# Nanobody mutations at the interface with a HicA family toxin

The target is a type II toxin-antitoxin system HicA family toxin from Brachyspira intermedia.

Target sequence: MSKLILKDAKTIEKLLLLLELVQQRQKGSHAFYKHEDGRCTVITFHSSKVISRPLIRKILNEINLYVEEYNNLIEKL

Starting nanobody, numbered sequentially along the chain: QVQLVESGGGLVQAEGSLRLSCLVSGDIKDAIYYGWYRQAPGKQREFVARISLFGRPNYADSVRGRFTISKDNSKKTLYLQMGSLQPEDTAVYYCRLLSLGSYWGQGTQVTVSS

This is the structural model for those sequences.
């Protein structure tokens, strides 16, 4: 099982947009994304720091991707 | 160039079953999701089911438990097994590939009579 690749919020946002999730609203540093099929997730933007491993795992579960699929895709963004 | 060609649609009585197939041809790079969408007359196209590259499926609530998505990588074919069909499932069904681009098939008609 591949180790989860960590990226900053801007890169994770690129992933969500590629997967056709659209920002619904932003409250402070929290941006909410939703797909028309009902999937939704939240990104918290804090200066260019990487998003923690537990938060990225939570996002992947909410967008229905396995870690290995994410790892392969995120390196191309 | 990627092409998606659906087949298996037709007329079926309520409570019946159909299996849709989607043949995926061409140079497929960076596939993320394979999926099925449908569009009933006068309605917007809606999500039905998707399967990730390594096989993680997801379903719309309206079809969960009745439909099964699968793929056969050796035949480059995506399937949708539809059971317990109801008149509300009547629509044109579209195969989709989401990669770093997005590709759609031309659709296959499914009509469920009561």
């Amino acid at each position: 099982m591949s180790k989860l690749i960590l990226k900053d919020a801007k890169t994770i946002e690129k992933l969500l947009l590629l997967l056709e999730l659209v920002q619904q609203r932003q409250k402070g540093s929290h941006a909410f994304y939703k797909h028309e099929d009902g999937r939704c997730t939240v990104i918290t933007f804090h200066s260019s720091k990487v998003i923690s491993r537990p938060l990225i795992r939570k996002i992947l579960n909410e967008i229905n991707l396995y870690v290995e699929e994410y790892n392969n895709l995120i390196e191309k963004l | 160039q990627v092409q998606l060609v659906e087949s298996g649609g037709g007329l079926v009585q309520a409570e019946g079953s159909l299996r849709l197939s989607c043949l995926v041809s061409g140079d497929i790079k960076d596939a993320i999701y394979y999926g099925w969408y449908r569009q009933a007359p006068g309605k917007q196209r809606e999500f039905v089911a998707r399967i990730s590259l390594f096989g993680r499926p997801n379903y719309a609530d309206s079809v969960r438990g009745r439909f099964t998505i699968s793929k056969d990588n050796s035949k480059k074919t995506l399937y949708l097994q539809m059971g317990s069909l109801q008149p509300e499932d009547t629509a044109v069904y579209y195969c989709r590939l989401l990669s770093l681009g997005s590709y759609w098939g031309q659709g296959t008609q499914v009509t469920v009579s009561s």

Every structure and effect on binding reported here is computed, not measured.

## CDR2 and its neighbouring loops

For binder Leu53 to Tyr with Arg56 to Thr, both in CDR2, the model reports impaired binding. In the starting design, Leu53's backbone hydrogen-bonds to target Glu69, while Arg56 lies against target Asn64 and Tyr66 and bonds to the Leu65 backbone. Thr may be too short to replace Arg, but the mutant cannot be placed reliably.

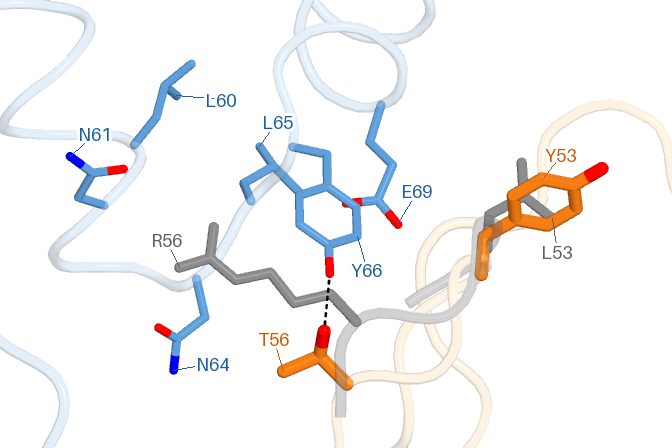
Arg56 to Thr and Leu53 to Tyr near target Asn64, Tyr66 and Glu69, with old side chains gray, new ones orange and target residues blue. These views use one predicted model apiece and draw its polar contacts as dashes; the text follows the consensus of the predictions, so the two can differ.

Asp30 to Leu, Ser52 to Gly and Phe54 to Leu are predicted to leave the binder less able to bind. They remove a salt bridge to target Lys76, a hydroxyl bonded to target Glu69, and a ring resting on target Tyr66, Glu68 and Glu69. No dependable complex emerges to show which loss matters.

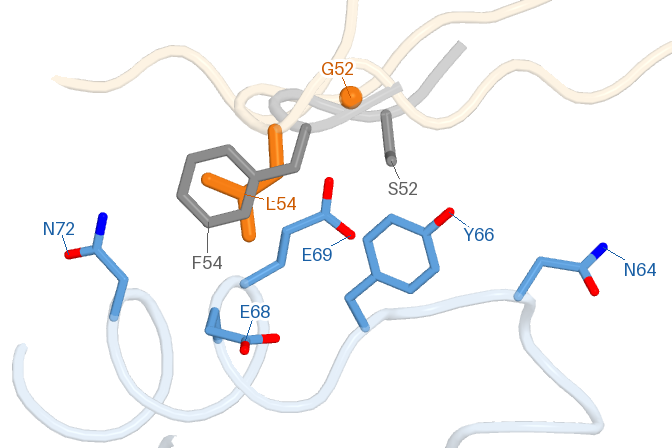
Phe54 to Leu and Ser52 to Gly near target Tyr66, Glu68 and Glu69.

For Arg56 to Asn with Leu98 to Lys, we expect weaker binding than the working design's. Position 56 gets shorter, and a charge replaces the CDR3 leucine that meets target Leu19. The new contacts are too uncertain to interpret.

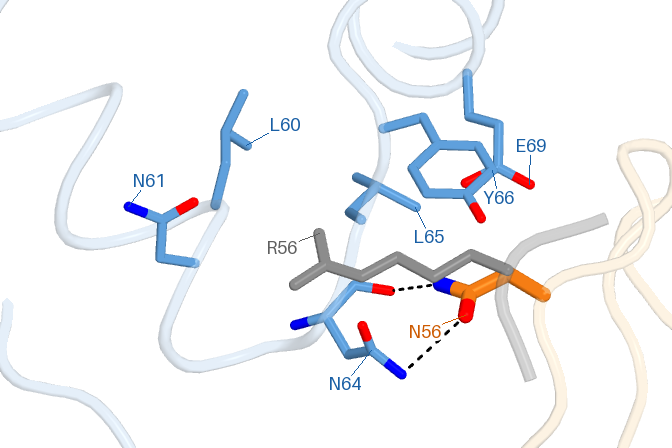
Arg56 to Asn beside target Asn64, Leu65 and Tyr66.

Tyr33 to Ser, Phe54 to Thr and Arg96 to Ser weaken the predicted association. Tyr33 bonds to target Arg39 and the Ile63 backbone, and Arg96 pairs with target Glu20. Losing these and the Phe54 ring may strip too much from the interface, though the mutant's placement is unresolved. The starting sequence remains the working design.

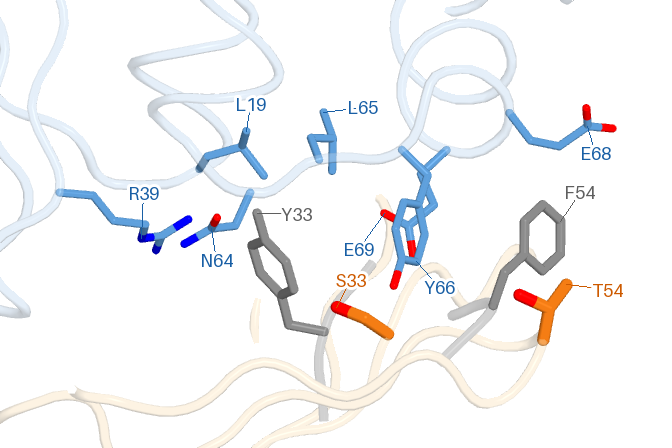
Tyr33 to Ser and Phe54 to Thr near target Arg39, Leu65, Tyr66 and Glu69.

With Arg50 to Gln, Arg56 to Asn and Leu100 to Phe, interaction is predicted to be favoured, and all three are kept. Gln50 gives up a salt bridge to target Asp37 but probably relieves repulsion from target Arg39. Asn56 hydrogen-bonds to target Asn64 and Tyr66, and Phe100 extends a contact with target Leu18 to Leu73 and Lys76. Asn56 has now appeared with opposite outcomes, so its partners matter.

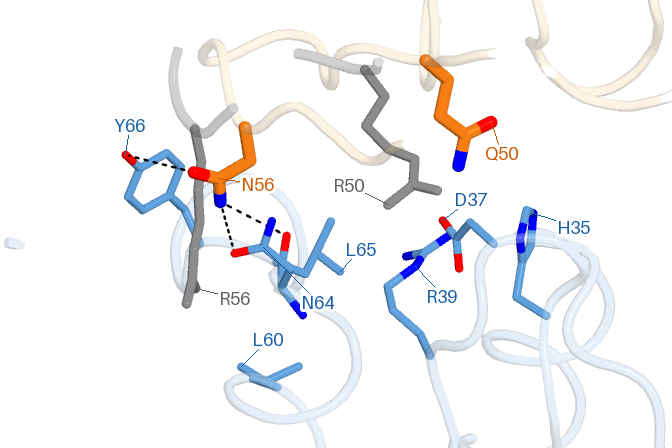
Arg56 to Asn and Arg50 to Gln near target Asp37, Arg39, Asn64 and Tyr66.

## The rim and the hydrophobic patch

The model gives impaired binding for Tyr59 to Lys with Ser99 to Val. Before and after, these positions only graze target Asp37 and Leu18, respectively, so the contacts do not explain the result.

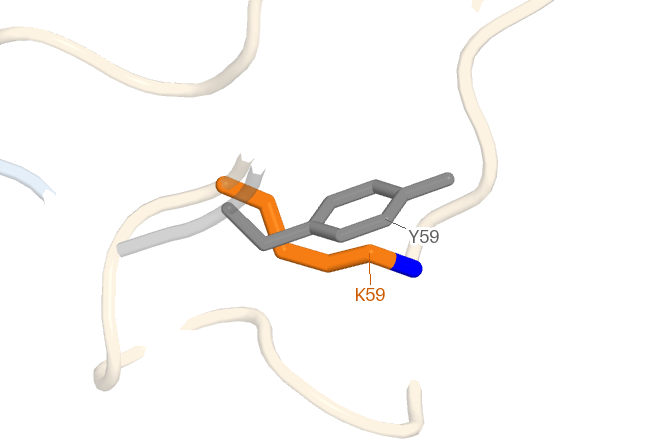
Tyr59 to Lys, with no target residue close enough to draw.

Lys29 to Ser, Leu53 to Ala and Gly55 to Asp are predicted to make the binder better able to bind, and they join the working design. None of the new residues holds a lasting contact, and the backbone bonds from binder positions 53 and 54 to target Glu69 disappear. The contacts leave this gain unexplained.

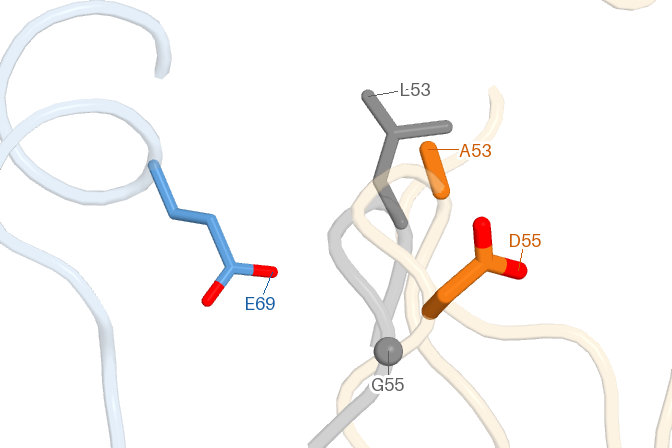
Leu53 to Ala and Gly55 to Asp near target Glu69.

For Tyr33 to Phe with Leu98 to Lys, we expect stronger binding, and both are carried forward. The CDR1 ring, now without its hydroxyl, trades contact with target Leu19 for Glu20. Position 98 stays at the fringe of target Leu18 and Glu20, where Lys may complement the acid at a distance. The gain comes despite loss of the salt bridge from binder Asp30 to target Lys76.

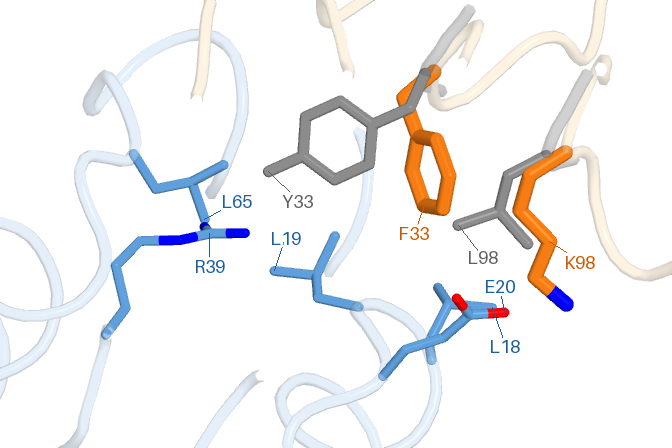
Tyr33 to Phe and Leu98 to Lys near target Leu18, Leu19 and Glu20.

Relative to the working design, Asn56 to Tyr, Tyr59 to Gly and Phe100 to Tyr weaken the modelled association. Tyr56 covers more of the target's Asn64 loop but loses the bond to its backbone, and binder Pro57 also stops bonding to Asn64. Tyr100 leaves target Lys76, while position 59 remains peripheral. A small amide may fit this loop better than a ring.

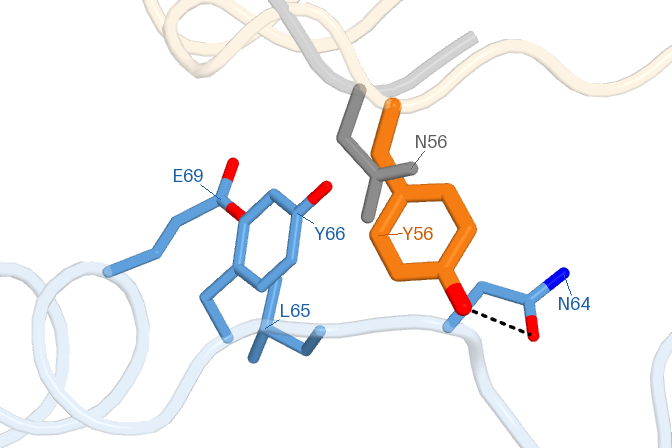
Asn56 to Tyr beside target Asn64, Leu65 and Tyr66.

Under Ile32 to Val, Ser52 to Leu and Ser99 to Thr, interaction is predicted to be favoured, and this mutant becomes the working design. Val32 keeps Ile's contacts with target Leu18 and Leu73, Leu52 leans against target Glu69 where Ser bonded to it, and position 99 stays marginal. Binder Phe33 now meets target Leu19, Gln50 bonds to target Arg39, and Asn56 rests against target Glu69, suggesting a closer overall fit.

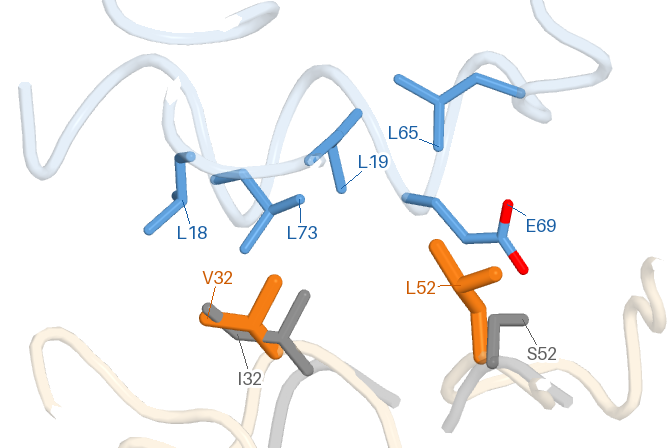
Ile32 to Val and Ser52 to Leu near target Leu18, Glu69 and Leu73.

## Contacts along the target helices

The model reports essentially unaltered binding for Phe54 to Lys with Phe100 to Thr, and the working design stands. Lys54 preserves the ring's contacts with target Tyr66, Glu68 and Glu69 and adds a salt bridge to Glu68. Thr100 loses target Leu18 and Lys76. A gain and a loss may cancel, or neither may matter much.

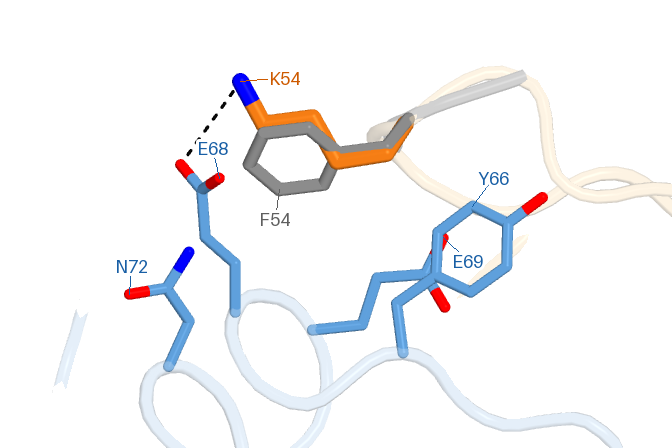
Phe54 to Lys beside target Tyr66, Glu68 and Glu69.

Val32 to Ile, Gln50 to Tyr and Phe100 to Tyr are predicted to leave the binder less able to bind. Ile32 meets the same leucines as Val. Tyr50 keeps the bond to target Arg39 and also reaches His35 and the Leu19 backbone, but Tyr100 leaves target Leu18 and only skims Lys76. Both Tyr100 mutants lose contact here, although neither isolates that mutation.

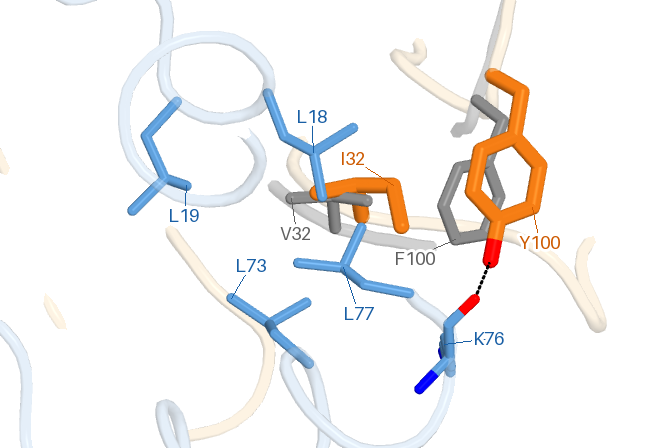
Val32 to Ile and Phe100 to Tyr near target Leu18, Leu73 and Lys76.

For Ser29 to Thr, Asp30 to Leu and Tyr59 to Met, we expect binding on par with the working design's, and none is adopted. Before and after, position 29 brushes target Lys76, position 59 brushes target Asp37, and position 30 has no stable partner. Such slight involvement may explain the tolerance.

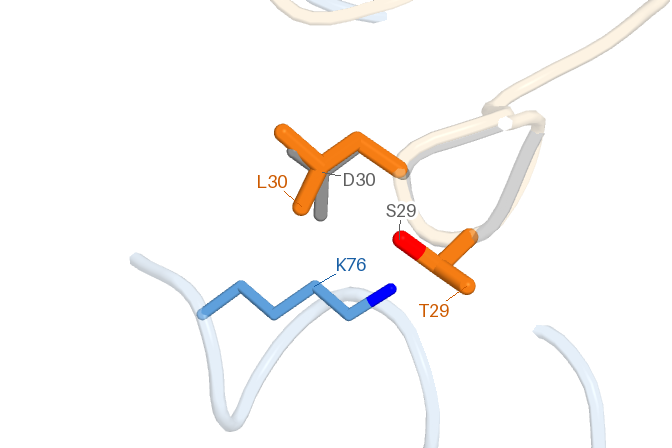
Ser29 to Thr and Asp30 to Leu near target Lys76.

## Around target Asn64 and Arg39

Ser29 to Ile, Asn58 to Pro and Tyr59 to Trp greatly weaken the predicted association. Asn58 lies against target Arg39 and bonds to Asn64, whereas Pro58 does neither and may distort the backbone. Trp59 reaches target Asn64, and Ile29 is out of contact. The binder shifts, with Leu52 leaving target Glu69, Phe54 leaving target Tyr66, and framework Phe47 losing its backbone bond to target Glu36.

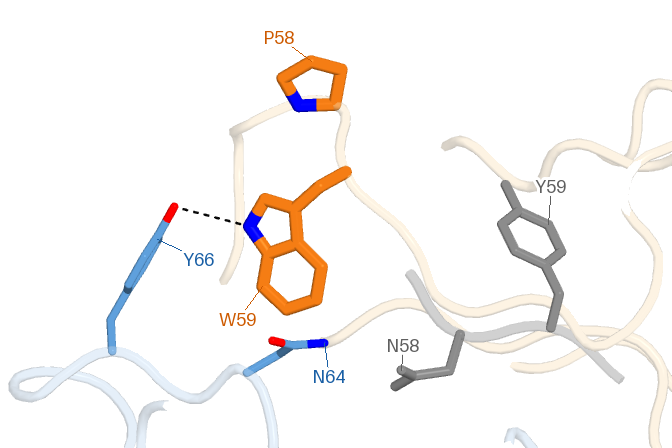
Asn58 to Pro and Tyr59 to Trp near target Asn64 and Tyr66, with the old binder laid onto the new pose.

With Phe33 to Lys, Asn56 to Lys and Phe100 to Val, interaction is predicted to be strongly disfavoured. The mutations remove the ring against target Leu19 and Glu20, the amide bonded to target Asn64 and Glu69, and the ring against target Leu18 and Lys76. The model finds no trustworthy arrangement, so the cause remains open.

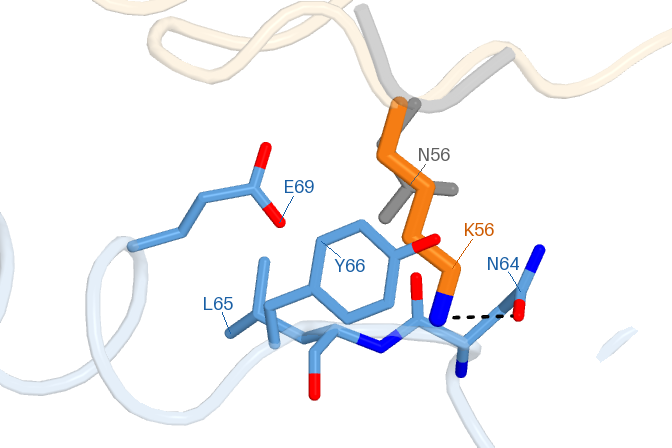
Asn56 to Lys beside target Asn64, Tyr66 and Glu69.

The model gives severely impaired binding for Leu52 to Ser, Asn56 to Arg and Lys98 to Leu, all starting residues. Ser52 bonds to target Glu69 again, and position 98 stays peripheral. Arg56 still bonds to target Asn64 but loses its backbone and Glu69, and binder Pro57's bond to Asn64 also goes. This is consistent with the loop preferring a compact amide.

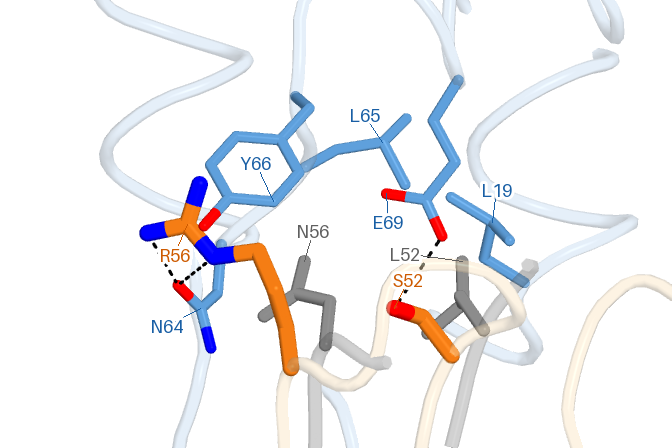
Asn56 to Arg and Leu52 to Ser near target Asn64, Tyr66 and Glu69.

Val32 to Leu, Asn58 to Trp and Arg96 to Ala are predicted to leave the binder far less able to bind. Leu32 additionally reaches target Lys76, and binder Lys98 takes over Arg96's salt bridge to target Glu20. Trp58 rests on target Arg39 and Ile63 but no longer bonds to Asn64, and binder Asn56 and Pro57 lose bonds to that residue too. Disruption of this network is a plausible cause.

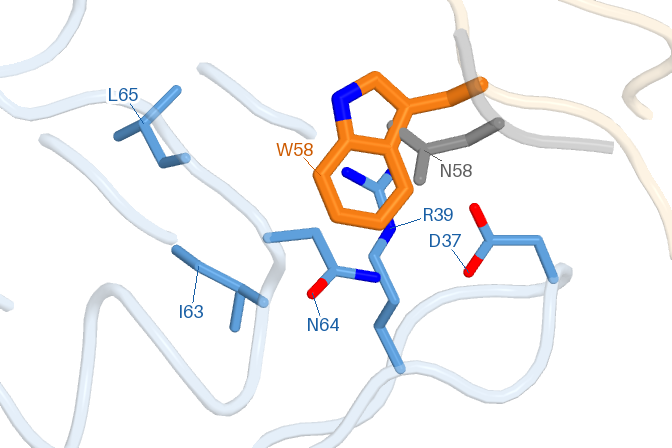
Asn58 to Trp near target Arg39, Ile63 and Asn64.

## What the target favours

The best design is the working design established by Ile32 to Val, Ser52 to Leu and Ser99 to Thr. It also carries Ser29, Phe33, Gln50, Ala53, Asp55, Asn56, Lys98 and Phe100. Its interface is modelled with confidence, and its predicted binding is far better than the starting design's.

Final sequence: QVQLVESGGGLVQAEGSLRLSCLVSGDISDAVFYGWYRQAPGKQREFVAQILAFDNPNYADSVRGRFTISKDNSKKTLYLQMGSLQPEDTAVYYCRLKTFGSYWGQGTQVTVSS

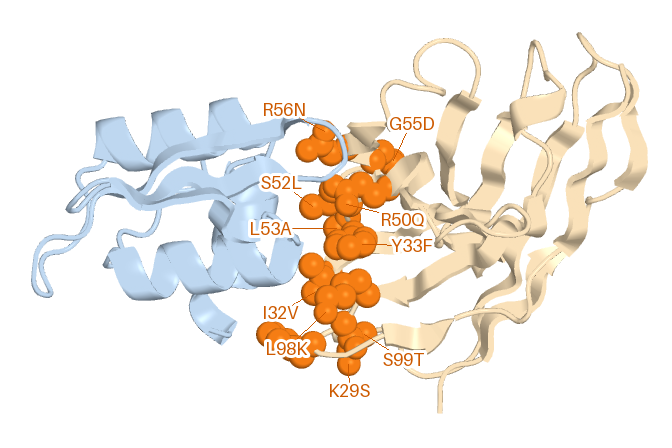
The final complex, with the target pale blue, the binder pale orange and side chains that differ from the start as orange spheres.

Because mutations come in groups, single-position preferences are inferences. The predictions favour compact amides in CDR2: Asn56 and Asn58, joined by the Pro57 backbone, bond to target Asn64, and neutral Gln50 bonds to target Arg39. They favour nonpolar Val32, Phe33 and Phe100 around target Leu18, Leu19 and Leu73, with Arg96 opposite target Glu20. Binder Leu52 and Phe54 cover the target surface around Glu69, and framework Phe47 lies along target His35 to Asp37. Lys54 is tolerated when paired with Thr100.

The predictions argue against long or bulky residues at binder position 56, Pro or Trp at 58, Tyr at 100, and probably a positive charge at 50 beside target Arg39. Extra contacts or salt bridges do not appear to compensate for losing the hydrogen bonds around target Asn64.